# Fitting a minibinder to a methionine-rich helix of phage protein CII

A long helical face rich in alanine and methionine poses an awkward packing problem. Alanines offer little surface to grip, methionines are large and flexible, and charged side chains border the nonpolar strip. Such a site on phage regulatory protein CII (CP76) is the target here, and a 72-residue minibinder meets it with two helices.

Target sequence: MKLFYDDEFDAITTAIGNSGKPFKDVAAFMFPDMKVESAYARLKACCNPSGDQRLTFGQVLRLMAFCESYDPLYHACDETLHARPDRKAPEDEAVKLMEAINNAADTMNRAMRAMEQLKARGGIRAVA

Starting binder: GAAAEYRRATRLIRSEMQIVLRAIRRLKALGLAGAPSLRRGRAKKRAFIARMKEVFLPDNDEEGMQIIREAQ

The predicted pose of the binder on its target:
């Protein structure tokens, strides 16, 4: 990653350059319904500060994931006075998600016991 | 009263179930829903699903059963 980015175009082109992928391969990924020549021209236009074509935010997210380079994220952090984040480990995220599932299940179990107690209270006469 | 308490409990359960569904969808998106390191958690989830069925089936709570189907 760079210490400074001049603008979002610098951040995007730096991410593409750091991917180790040919520019045309990135373009083909970004615009899969286009012929490679048209996709290349479209991505070039989106990277040109003087032009009027831009990537959407969702497209920038996809670009970073494909390139495995997060320069546009770091630029956004710099511009908004946020620290640049470390990437989460997928395994650590999965553990946290399973813990959230189990915590919610514990809460629901307590609520279900309360429901069963209310049903038993309302049905006490039927048992005798 | 007791009817109001019962409705509050069902609303809480439905709200918590949406958290479970979101977390399950994210695990699947990461490709880690079947990871060996999550085996104990998956077993706990399966036991929980069985318990929810015991609560919802006798009451014919179709909304509750739909949430269960989506969580599986």

All structures and binding effects described here are computed, not measured. Each round compares a variant with the parent, the best design so far. Substitutions are always in the binder, and target residues are identified as such.

## The two helices and their flanks

Round 1 tries Y6->R + M17->Q, which scores level with the parent. On helix 1, Y6 lies against target M115, L118 and K119, whereas arginine only grazes L118. Glutamine preserves the contact that M17 makes with target M108. The binder also shifts, gaining contacts near the middle of the site and losing some at target A94 and V95. These changes may offset one another, and neither substitution is kept.

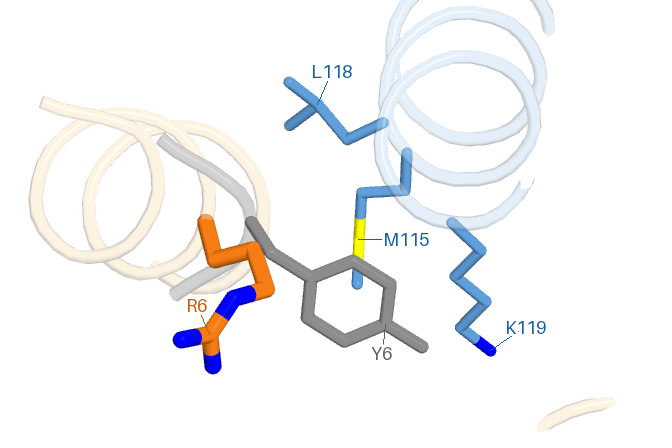
Y6->R beside target M115, L118 and K119, with the old side chain gray, the new one orange and target residues blue. Dashes in these pictures mark polar contacts in a single prediction; only those that persist from model to model count as bonds in the text.

In round 2, L12->F + R42->A ranks far lower. The parent's L12 rests on target T107, and R42 on helix 2 brushes target M98. The variant cannot be placed reliably, so its contacts offer no explanation. A rigid ring might crowd the surface at position 12, but removing the arginine could also be responsible.

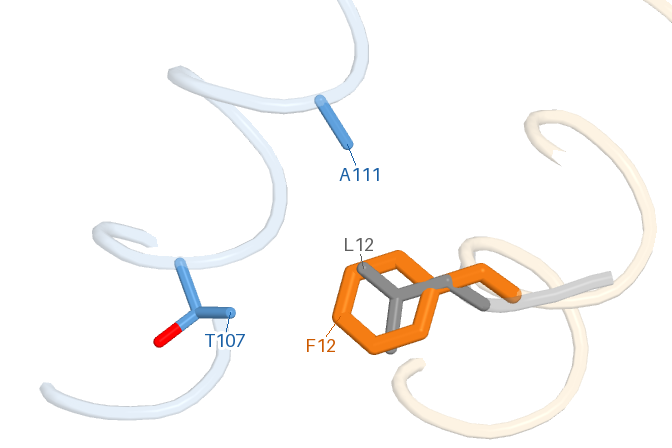
L12->F with target T107 and A111.

Computed binding goes down sharply with R26->V + L38->R in round 3. R26 originally lies along target L97, while L38 covers target A94, V95 and M98. No dependable bound arrangement emerges for the variant. Plausibly, arginine brings a charge into a nonpolar patch, or the short, branched valine suits helix 1 poorly. The parent stays.

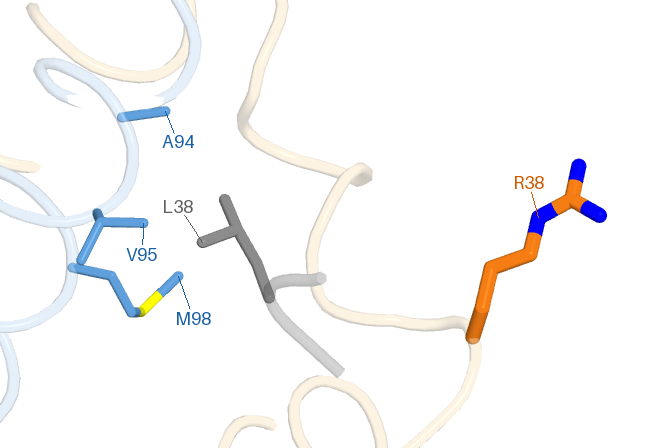
L38->R near target A94, V95 and M98, with the variant overlaid on the parent's pose.

Round 4, I19->D + K53->E, leaves the ranking about where it was. Neither position holds a consistent target contact before or after, which may be why both accept an acid. Small gains and losses appear elsewhere, and the pair is set aside.

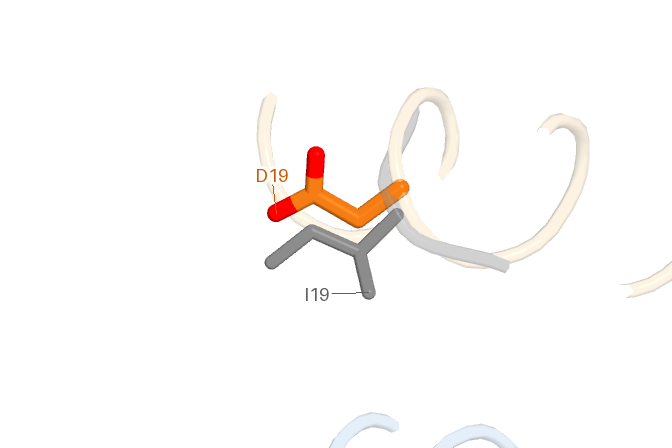
I19->D, with no target residue near enough to draw.

E16->A, alone in round 5, also scores alongside the parent. Glutamate touches target A104, T107 and M108 without forming a salt bridge, and alanine still reaches A104 and M108. The carboxylate seems dispensable on this uncharged surface, but removing it brings no advantage, so E16 remains.

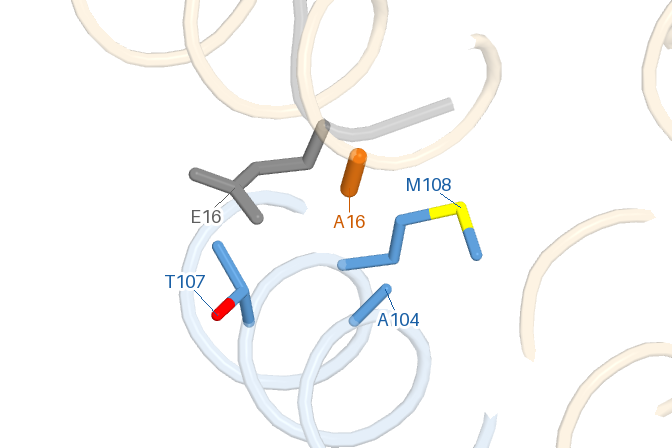
E16->A facing target A104, T107 and M108.

## Around target M112 and M115

Round 6 introduces A2->L + V55->R, a pair expected to hurt binding. A2 has only a glancing contact with target L118, while V55 sits against target M112. The variant's placement is uncertain. Exchanging a compact nonpolar partner of methionine for a long, charged one is a possible cause, though the leucine cannot be excluded. Both are dropped.

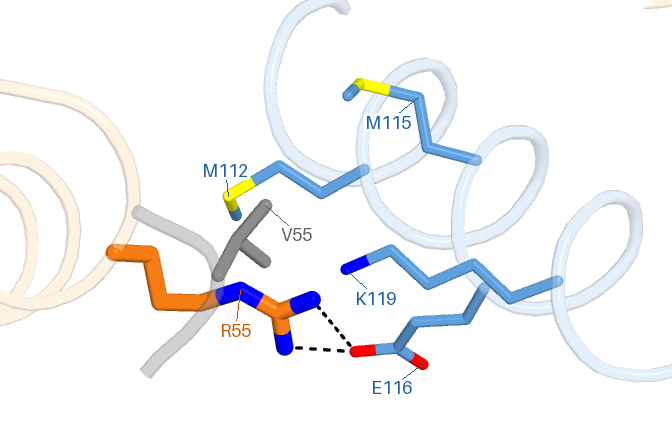
V55->R among target M112, M115, E116 and K119.

With A9->L + L57->K, the round 7 variant scores above the parent. A9 meets only target M115, but leucine spans target A111, A114 and M115. The two small target alanines plausibly leave room for a larger nonpolar side chain. Position 57 has no persistent target contact in either form, and I13, F48 and M52 lose touch with target M112. Leucine offers the more visible explanation, although the pair is never separated. Both substitutions enter the new parent.

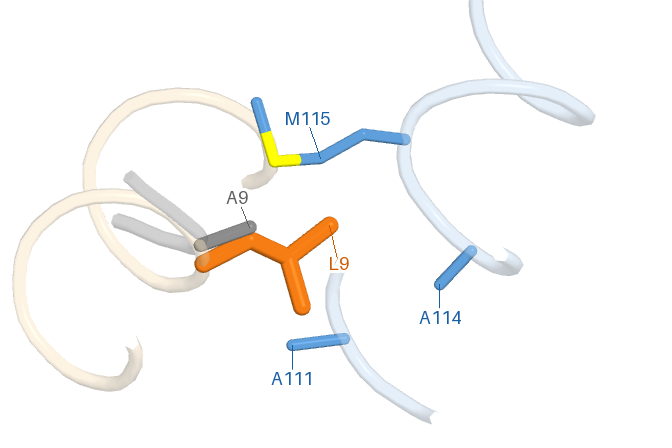
A9->L opposite target A111, A114 and M115.

Round 8 makes Y6->R alone, and computed binding goes up. Tyrosine in this parent contacts target M115 and L118, and arginine retains only M115. Farther away, A33, R40 and K44 gain contacts with target P90, M98 and I101, respectively, while I13, I24 and L32 lose others. The local contacts do not explain the gain, which may reflect a broader resettling. R6 is carried forward. Round 1 includes this same substitution with a companion and a different parent, so its effect appears to depend on context.

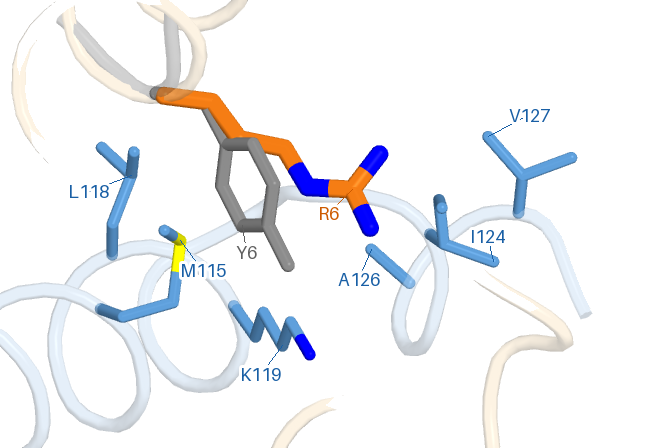
Y6->R with nearby target residues, including M115, L118 and K119.

## Along helix 2

The round 9 variant, A33->L + F56->Y, is less likely to bind, by the model. A33 touches target P90 and F56 touches target M115, but neither replacement maintains a target contact. L30 and R40 also lose contacts, although I24 and L32 gain some. Extra bulk at 33 or the added hydroxyl at 56 may disturb the fit, and the parent is retained.

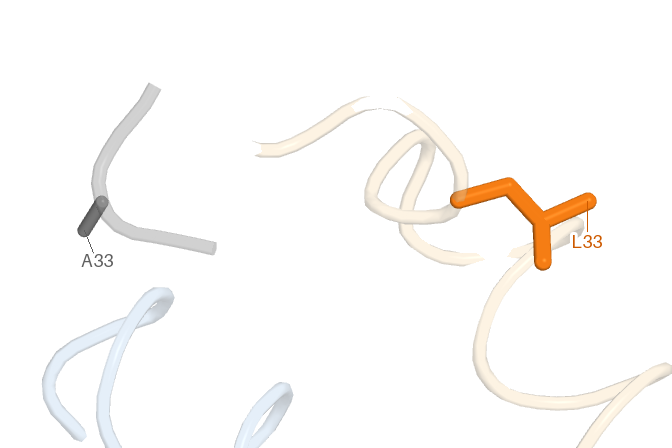
A33->L with the parent overlaid on the new pose and no target residue close enough to show.

In round 10, M17->W + D59->W makes little difference to computed binding. W17 meets target M108 just as methionine does. At 59, a salt bridge to target K119 gives way to packing against target M115, L118 and K119, plus a hydrogen bond to the M115 backbone. The broader nonpolar contact may simply repay the lost charge pair. Neither tryptophan is adopted.

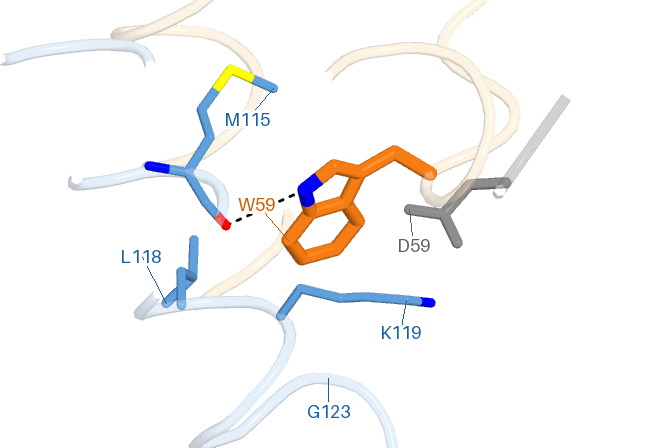
D59->W beside target M115, L118, K119 and G123.

K44->F ranks about even with the parent in round 11. Lysine lies across target M98 and I101, whereas phenylalanine contacts target A105 and M108. Lysine's hydrocarbon stem can itself serve as a nonpolar surface, so this looks like an exchange of comparable patches. K44 stays.

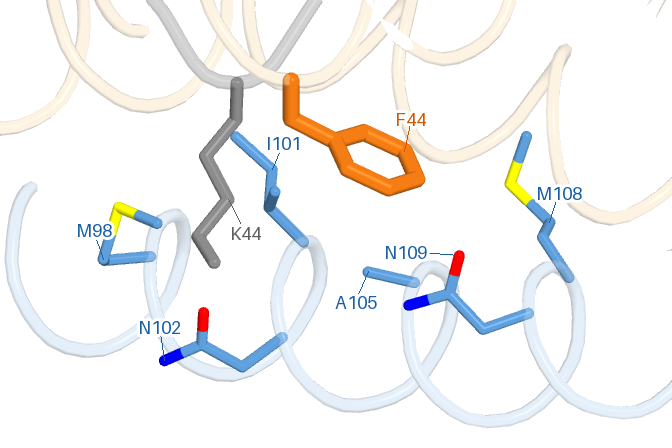
K44->F amid target M98, I101, N102, A105, M108 and N109.

## The start and middle of the target helix

Round 12 combines L30->M + F48->V and ranks higher. L30 contacts target E93 and A94, and the longer, unbranched methionine extends to target P90 as well. Valine keeps the contacts of F48 with target A105 and M108, using less bulk. Meanwhile, I13 regains target M108, and R26 forms a salt bridge with target E93 while approaching the like charge of target K88. Better reach, reduced crowding or both could account for the result. This variant becomes the parent.

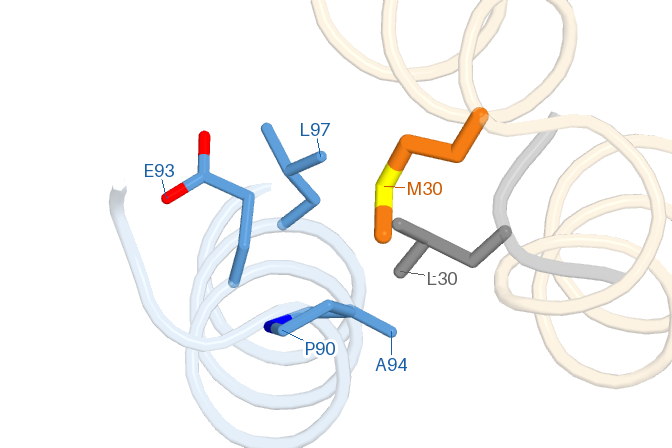
L30->M near target P90, E93, A94 and L97.

Predicted binding holds steady with I19->D + S37->K in round 13. I19 now touches target A104, a contact that aspartate loses. S37 only skims target A94 and M98, while lysine lies against target A94, V95 and M98 and pairs its charge with target E91. A gain may cancel a loss, or both may be minor. The parent is unchanged.

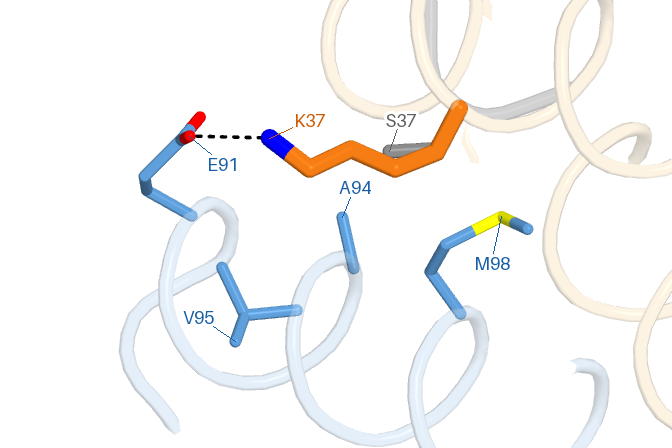
S37->K with target E91, A94, V95 and M98.

Round 14, E16->A + G34->A, is expected neither to help nor to hurt. Alanine at 16 preserves the contacts with target A104, T107 and M108, again suggesting that the acid contributes little. G34 has no regular partner, and its replacement only just reaches target A94. Neither is carried forward.

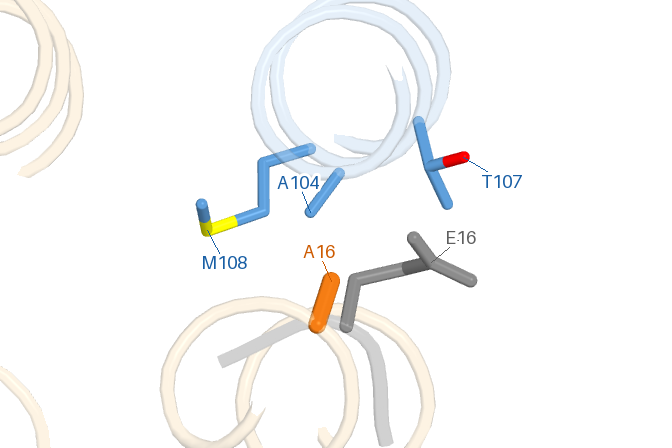
E16->A alongside target A104, T107 and M108.

## Polar side chains bordering the strip

R6->N scores on a par with the parent in round 15. Arginine's contact with target M115 becomes a light touch on target M115 and L118, and the salt bridges of R26 and D59 disappear. This suggests that the benefit in round 8 does not require a positive charge at 6, and may owe more to removing tyrosine. R6 is retained.

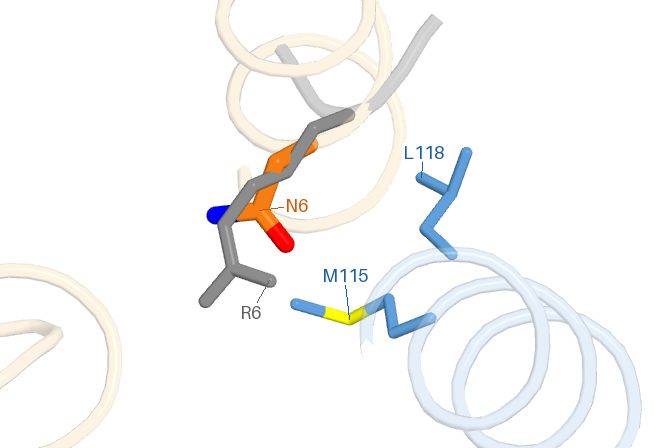
R6->N next to target M115 and L118.

In round 16, K44->Q leaves computed binding essentially unchanged. Both side chains rest against target I101 and A105, and glutamine adds a hydrogen bond to target N102. Such a bond competes with water and may yield little net benefit. The parent keeps its lysine.

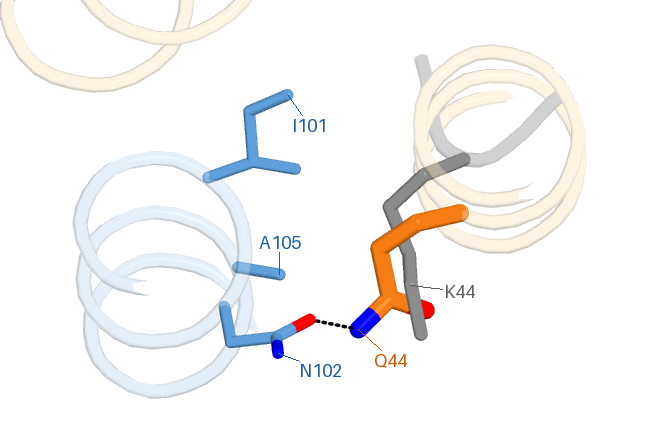
K44->Q with target I101, N102 and A105.

## The whole interface

The best design is the round 12 variant, carrying Y6->R + A9->L + L30->M + F48->V + L57->K. It ranks far higher than the start, and its interface is confidently predicted.

Final binder: GAAAERRRLTRLIRSEMQIVLRAIRRLKAMGLAGAPSLRRGRAKKRAVIARMKEVFKPDNDEEGMQIIREAQ

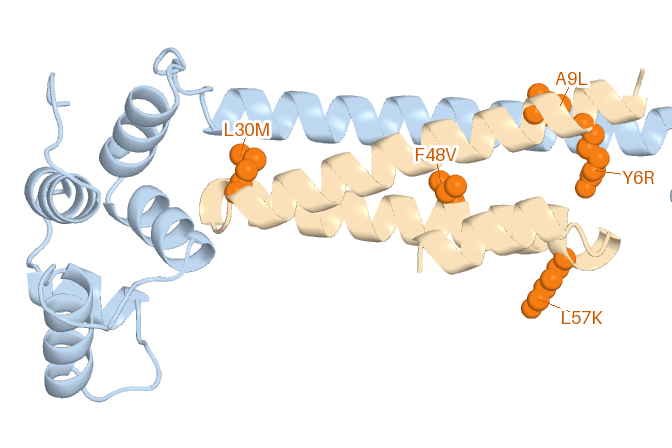
The final complex, with the target pale blue, the binder pale orange and side chains that differ from the start as orange spheres.

The predictions favor nonpolar coverage along the length of this target helix. On binder helix 1, L9 spans target A111, A114 and M115, while I13 and M17 meet target M108. V20, A23 and L27 cover the stretch from target A94 to I101, and M30 reaches target P90. On helix 2, V48 meets target A105 and M108, M52 and V55 cover target M112, and F56 touches target M115. The support for L9, M30 and V48 comes from paired substitutions.

The borders appear more permissive. With L9 present, position 6 favors arginine or asparagine over tyrosine. Position 16 accepts alanine, and 44 accepts lysine, glutamine or phenylalanine. R26, R51 and D59 pair with target E93, E116 and K119, respectively, though variants with an extra salt bridge or hydrogen bond do not necessarily rank higher.

The predictions argue against combinations that put arginine at the nonpolar contacts 38 or 55, or that enlarge 12, 33 or 56, although none of these effects is isolated. They favor side chains sized to the surface opposite them, with charges left at the edges.